User: The target is a colicin D immunity protein domain-containing protein from Enterocloster clostridioformis: MENQVLQQIADYLNGKITKEEYSIIVQEYMTLCGDDLIKRNISFYQKFMESVPDICLYYVDEPDDSDYKEREFRKNIQLIYRELMNLT

The starting nanobody is: QVQLQESGGGLVQAGGSLRLSCAASGYTGPIYGTGWYRQAPGKEREFVAAILSGGITLYADSVKGRFTISRDNAKNTVYLQMNSLKPEDTAVYYCAAALEERRLEPYWGQGTQVTVSS

Computed backbone of the complex, before any changes:
């Protein structure tokens, strides 16, 4: 489970998916898989939930071409990616 | 309104295979993600598999390599191919769908019984 979460962040960072696509995936994880992730690794879950939903809320809206939102989304996602890797 | 209907359950001998289906009705929008949970008597409901946007698949460790989840977007149907079934796979299998933005509770199906005899 943790490796798949990390892979989806990496896919965004490598340009394989957009921030909008990643934001939908985040909601899907929370809706369909949250209980399993809590049971497997509560520290990972807590770190993820600390910021990733808010990052999506603040920088992903209706379809938006803003370079500022893209740069901020990318910057914040890179930071949490490093922290999450330390929790696997 | 939205109804999820599971089908394909039944009785099968250990080592056998079944294919479960989950079809959505009363819904014309995109399916964001679909998963399968199961609940055996006296146990908590547990995650089995999910297929997310972009075709990302996730599996519980207990079913990896034996179960395959897939989606047919044209039919709005998600499948769970279950191979090499074991008696411990016996449970009611529930389809769960993420259909609405910002809704954290999935929509649930009624369940289909899978029984694996030794």
């Amino acid at each position: 489970m943790e490796n798949q979460v990390l892979q989806q962040i990496a896919d965004y960072l490598n340009g394989k998916i957009t921030k909008e696509e990643y934001s939908i995936i985040v909601q899907e994880y929370m809706t369909l898989c949250g209980d399993d992730l809590i049971k497997r690794n509560i520290s990972f879950y807590q770190k993820f939930m600390e910021s990733v939903p808010d990052i999506c809320l603040y920088y992903v809206d209706e379809p938006d071409d803003s370079d500022y939102k893209e740069r901020e989304f990318r910057k914040n996602i890179q930071l949490i990616y490093r922290e999450l890797m330390n929790l696997t | 309104q939205v109804q999820l209907q599971e089908s394909g359950g039944g009785l099968v001998q250990a080592g056998g295979s079944l294919r479960l289906s989950c079809a959505a009705s009363g819904y014309t929008g995109p399916i964001y993600g679909t998963g399968w949970y199961r609940q055996a008597p006296g146990k908590e409901r547990e995650f089995v598999a999910a297929i997310l946007s972009g075709g990302i698949t996730l599996y519980a460790d207990s079913v990896k390599g034996r179960f395959t989840i897939s989606r047919d977007n044209a039919k709005n149907t998600v499948y769970l191919q279950m191979n090499s079934l074991k008696p411990e796979d016996t449970a009611v299998y529930y389809c769960a769908a993420a259909l609405e933005e910002r809704r954290l509770e999935p929509y649930w199906g009624q369940g289909t019984q899978v029984t694996v005899s030794s």

Where does it sit?

Reply: It covers a mostly helical surface centered on the target's I24 to D36. All three CDR loops touch it, and the framework forms salt bridges to target K39 and R40. Numbering is sequential along each chain, not by an antibody scheme. The structures are models, and every effect on binding is an estimate untested by experiment.

User: What does R103P do in CDR3?

Reply: The predicted effect is neutral, so the starting design remains the current lead. Arginine's backbone hydrogen bond to target T31 disappears, and proline only grazes Q27 and T31. That bond seems dispensable here.

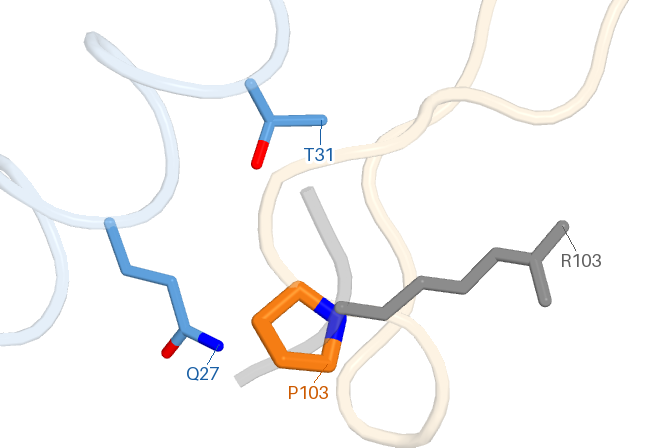
R103P near target Q27 and T31, with the old side chain gray, the new one orange and target residues blue. In every panel, a dashed line is a polar contact in that particular model; the text counts only contacts that most of the models share.

User: And Y59N in CDR2?

Reply: Predicted binding is about the same, and the substitution is left behind. Neither side chain makes lasting contact with the target.

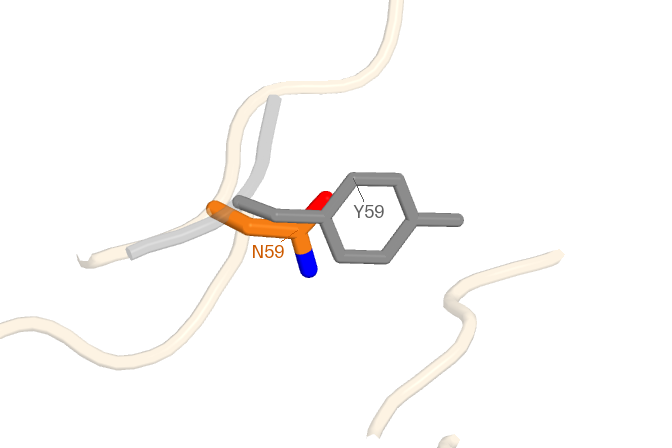
Y59N, with no target residue close enough to draw.

User: What about T34I in CDR1 with A97V in CDR3?

Reply: The design performs on a par in silico, so the lead stands. Both positions only brush target L32, before and after, so the extra hydrophobic bulk finds nothing new to cover.

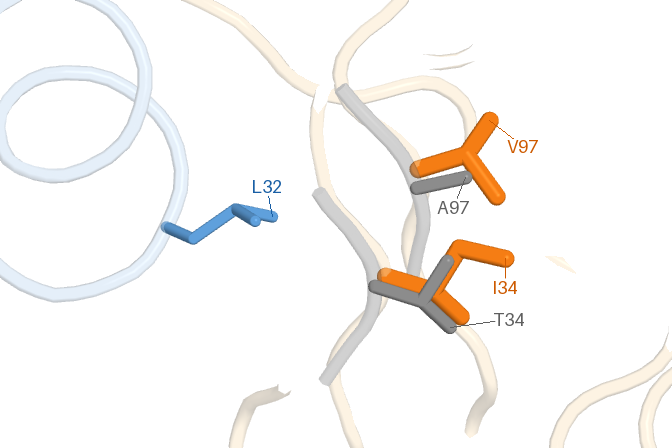
T34I and A97V beside target L32.

User: How does G54L in CDR2 fare?

Reply: It brings a predicted gain and becomes the current lead. Glycine has no steady contact, whereas leucine rests against target E21 and I25. Covering that isoleucine and the glutamate's carbon chain probably outweighs the binder's Y32 losing its packing on I24 and E28.

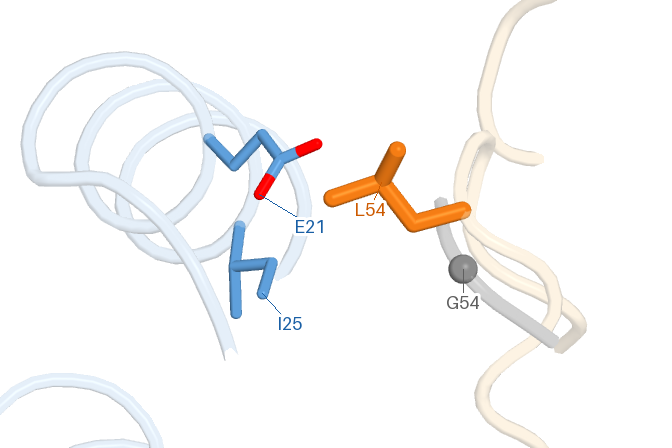
G54L with target E21 and I25.

User: Suppose Y32S in CDR1 is paired with L52V in CDR2?

Reply: That design is predicted to bind worse and is dropped. Serine adds a hydrogen bond to target E28, and valine still packs against E28, but the binder's L104 loses contact with target M30. Lost packing may outweigh the new bond, though neither substitution can be singled out.

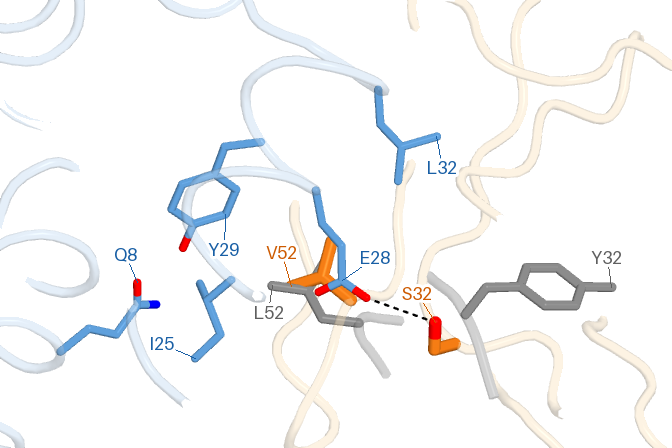
Y32S and L52V near target I25, E28 and Y29.

User: What happens with L52I, L58V and R103P together?

Reply: They outperform the lead in silico, and all three carry forward. In CDR2, I52 adds target Y29 to its E28 contact, while V58 keeps Q4 and Y29 and adds M1 and C33. P103 gives up the backbone hydrogen bond to T31, but neighboring L104 makes one, and the binder's E100 bonds to Q27. The shorter, beta-branched residues may let CDR2 settle closer.

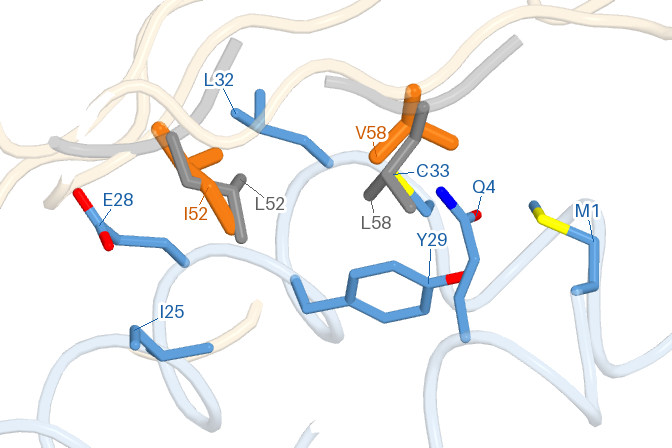
L52I and L58V with target M1, Q4, E28, Y29 and C33.

User: How about L104Q in CDR3?

Reply: It is predicted to diminish binding, so leucine stays. Leucine lies against target M30 and M49 and makes a backbone hydrogen bond to T31; glutamine merely skims T31. A polar amide is probably a poor partner for two methionines.

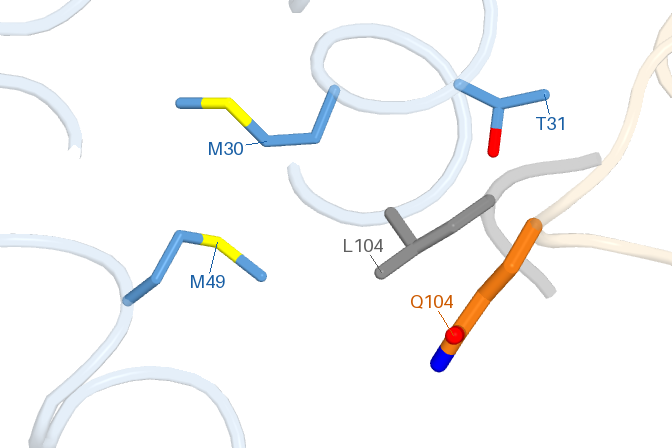
L104Q with target M30, T31 and M49.

User: And G33R, T34V and V58L combined?

Reply: The predicted loss is large, and the design is discarded. No reliable bound arrangement emerges. In the lead, V58 is well packed, and G33 and T34 lie just beside target L32. An arginine replacing glycine could crowd that spot, but the three effects cannot be separated.

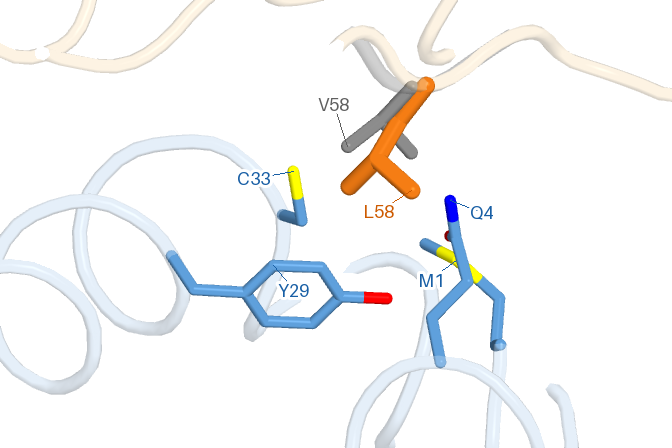
V58L overlaid on the lead's pose, near target M1, Q4, Y29 and C33.

User: What does I52R do?

Reply: It is predicted to bind far worse and is not kept. Isoleucine packs against target E28 and Y29, while the arginine design has no dependable pose. Although E28 offers an opposite charge, the space probably suits a compact hydrocarbon better.

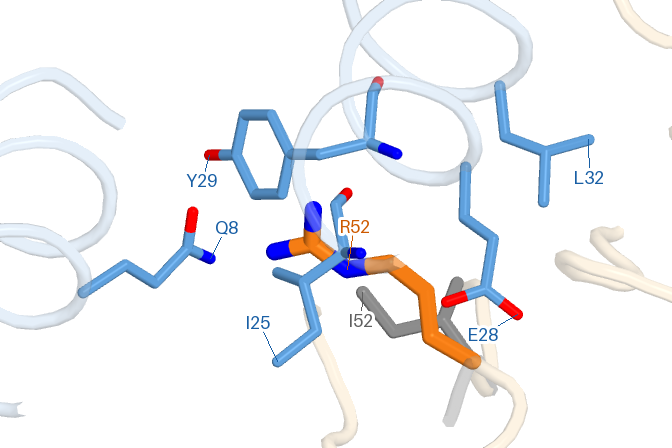
I52R overlaid on the lead's pose, near target I25, E28 and Y29.

User: And I52K?

Reply: The predicted effect is strongly negative too, so I52 stays. The model again finds no convincing placement. Both results suggest that this position beside target E28 and Y29 cannot accommodate a long, positively charged side chain.

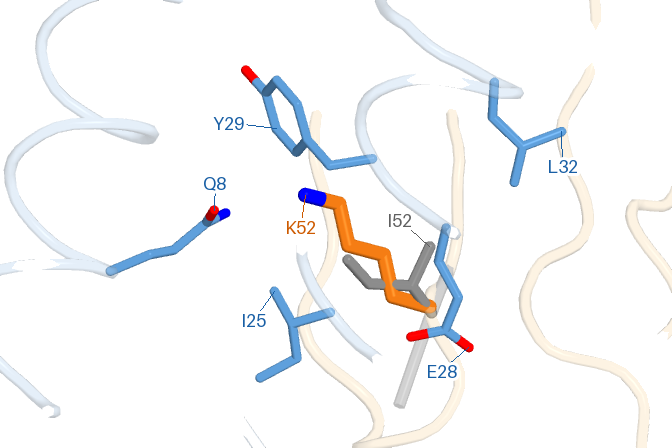
I52K overlaid on the lead's pose, near target I25, E28 and Y29.

User: What about L54I?

Reply: It underperforms in silico, and leucine is retained. Isoleucine keeps target I25 but loses E21, and a framework backbone bond from R45 to target K39 also goes. The two are isomers, so shape probably matters: leucine branches farther from the backbone and spans both partners.

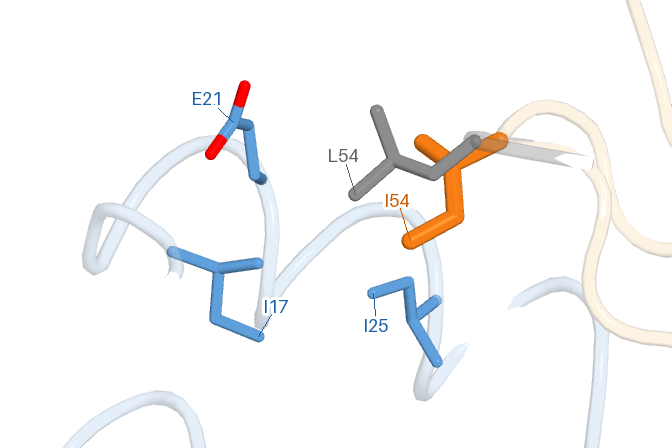
L54I with target I17, E21 and I25.

User: What does V58L do alone?

Reply: It is predicted to diminish binding sharply, so valine stays. Leucine retains target Q4 and Y29 but loses M1 and C33. Nearby, the binder's I52 leaves Y29 and L54 leaves I25, suggesting that the extra carbon unseats CDR2. This reversal shows that valine matters to the lead's predicted binding.

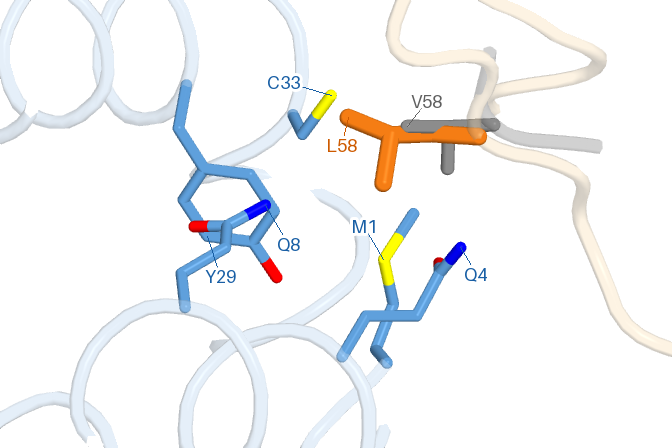
V58L with target M1, Q4, Y29 and C33.

User: How do Y32L and G33R fare together?

Reply: They produce a large predicted loss and are set aside. In the lead, Y32 packs on target E28 and G33 lightly touches E28 and L32; the variant has no trustworthy pose. Both designs containing G33R behave this way, which suggests crowding, though it is never tried alone.

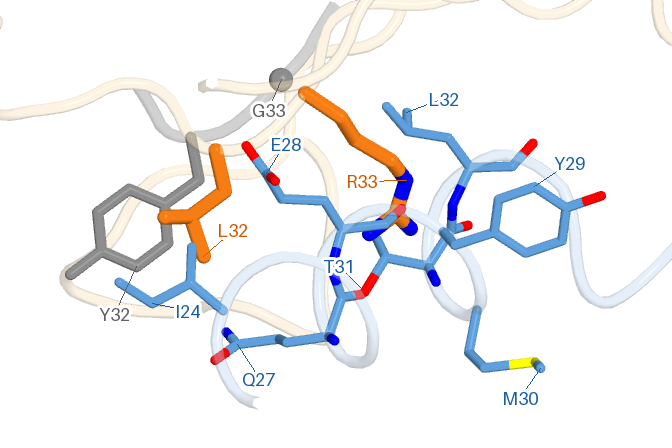
Y32L and G33R overlaid on the lead's pose, near target Q27, E28, T31 and L32.

User: What about S53T and I56F in CDR2, with P106F in CDR3?

Reply: The design is predicted to bind much worse, leaving the lead unchanged. T53 preserves serine's hydrogen bonds to target E28. F56 trades I25 for Q4 and Q8, and F106 adds E28 and L32 to proline's T31 contact. The nanobody shifts, however, and its E44 loses the salt bridge to target K39. The rings may gain their contacts by displacing the rest of the interface.

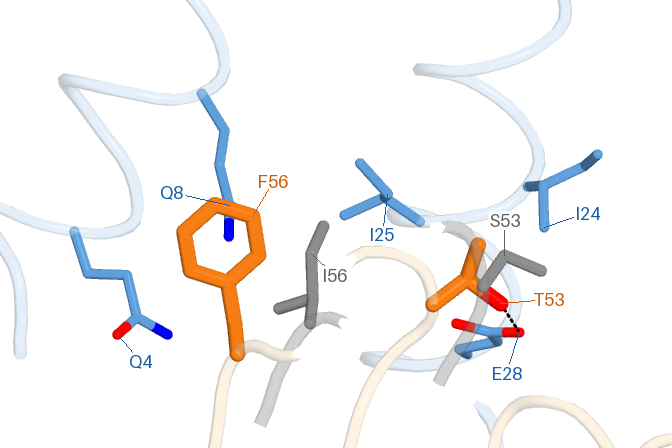
S53T and I56F with target Q4, Q8, I25 and E28.

User: And I52L with L104Y?

Reply: The pair is predicted to boost binding and becomes the current lead. L52 touches target E28 and Y29 just as isoleucine does. Y104 keeps M30, M49 and the backbone bond to T31, and extends across target V26, Q27 and P53. A broad ring suits this largely nonpolar patch, making tyrosine the likelier contributor, although it is not isolated.

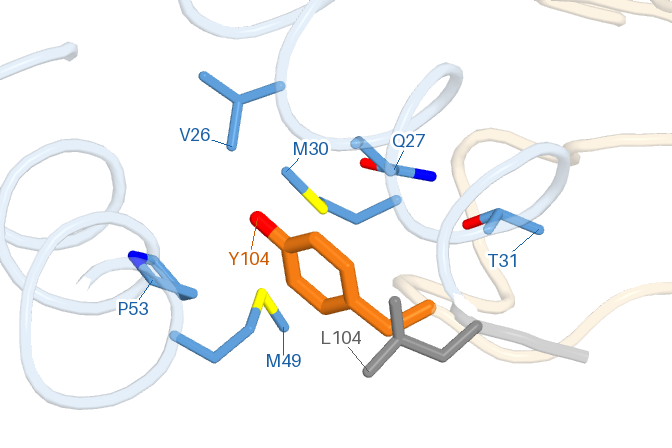
L104Y with target V26, Q27, M30, T31, M49 and P53.

User: What does T57V do in CDR2?

Reply: There is no clear predicted change, so threonine stays. Both residues only graze target Q4, and replacing a hydroxyl with a methyl seems to matter little there.

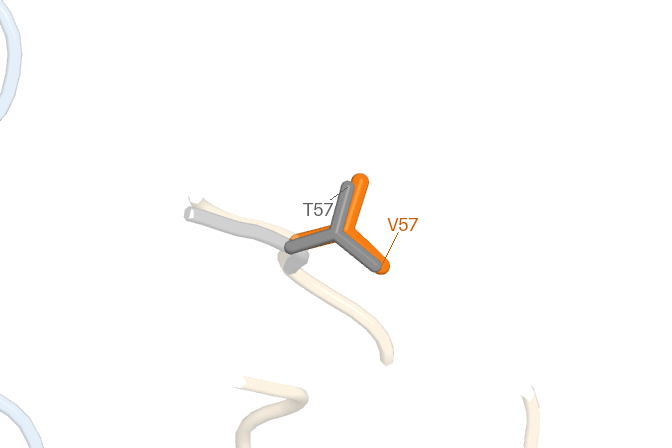
T57V, with no target residue near enough to show.

User: How about P30R, V58S and A98I, one in each CDR?

Reply: They underperform badly in silico and are dropped. R30 just brushes target I24, where proline has no steady contact, and I98 touches the same E28, T31 and L32 as alanine. Serine reduces valine's packing on Q4, Y29 and C33 to glancing contact, and several binder contacts with Q27 vanish. Lost packing at 58 is a plausible cause, but the other substitutions may contribute.

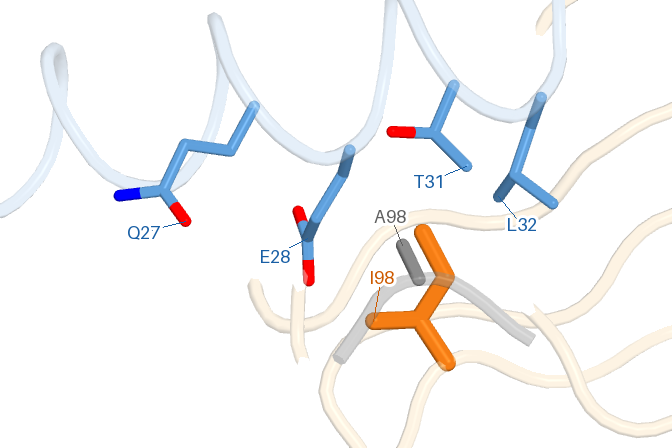
A98I with target Q27, E28, T31 and L32.

User: What happens with Y32Q?

Reply: The predicted effect is positive, and this design takes over as the current lead. Tyrosine's packing on target I24, Q27 and E28 gives way to a backbone hydrogen bond to E28. The binder's P30 and I31 now meet I24 and Q27, respectively. Removing the ring may let CDR1 lie closer to the helix.

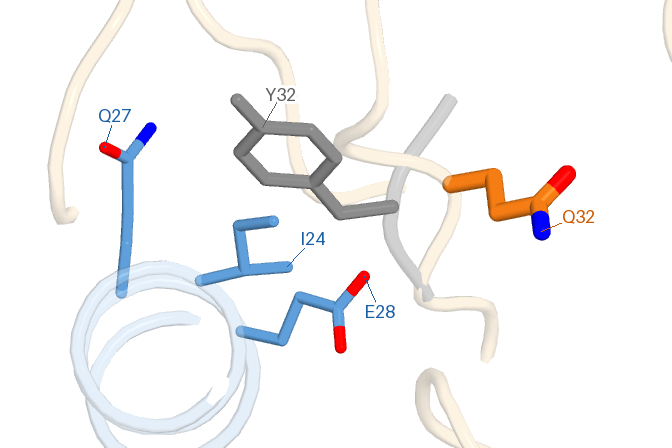
Y32Q with target I24, Q27 and E28.

User: And S53T with Y104D?

Reply: The result is a predicted loss, so neither is kept. T53 maintains the hydrogen bonds to target E28 and adds packing on I24. D104 loses all of tyrosine's steady contacts. A short, charged side chain on that nonpolar patch is the likelier problem, consistent with L104Q.

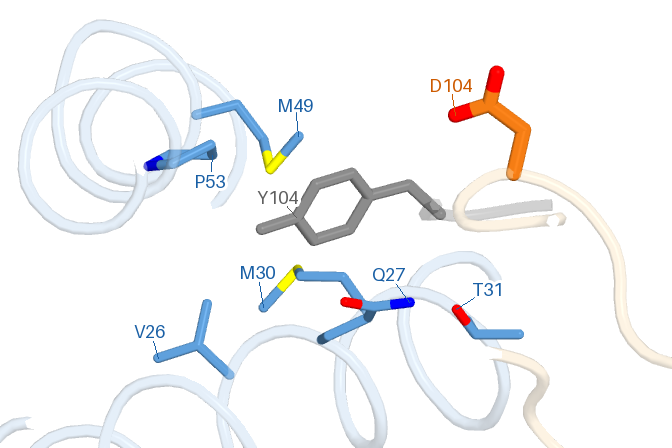
Y104D with target V26, Q27, M30, T31, M49 and P53.

User: Which design is best overall?

Reply: The one carrying Y32Q, G54L, L58V, R103P and L104Y, with position 52 back at leucine. It is predicted to bind far better than the start, with a confidently modeled interface.

Its sequence is: QVQLQESGGGLVQAGGSLRLSCAASGYTGPIQGTGWYRQAPGKEREFVAAILSLGITVYADSVKGRFTISRDNAKNTVYLQMNSLKPEDTAVYYCAAALEERPYEPYWGQGTQVTVSS

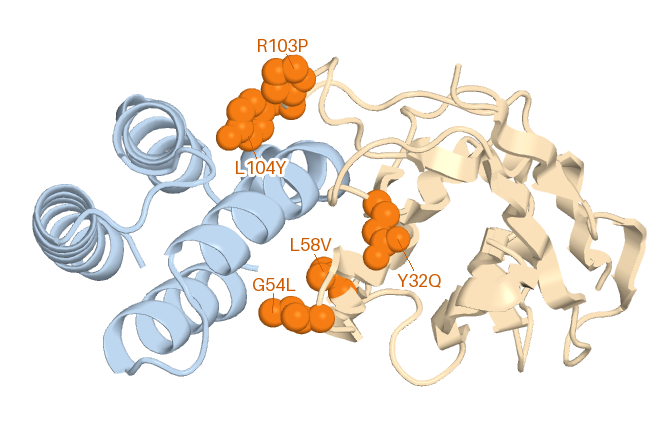
The final complex, with the target pale blue, the binder pale orange and side chains that differ from the start as orange spheres.

User: What does this target want from a binder?

Reply: The predictions favor well-fitted nonpolar side chains around a polar anchor at target E28, which hydrogen-bonds to the binder's S53 and the backbones of Q32 and G33. In CDR2, they favor leucine or isoleucine at 52 against target E28 and Y29, leucine at 54 across E21 and I25, and valine at 58 against Q4, Y29 and C33. In CDR3, they favor a large, mostly hydrophobic residue such as tyrosine at 104, covering target V26, M30, M49 and P53. The framework's Y37 and F47 cover target L32, while its D61 pairs with R40.

The predictions argue against long positive side chains at binder position 52, isoleucine at 54, leucine at 58, and glutamine or aspartate at 104. Arginine at 33, serine at 58 and phenylalanine at 56 or 106 also look risky, though they, like aspartate at 104, appear only in combinations. Substitutions at the peripheral positions 57 and 59 make little predicted difference.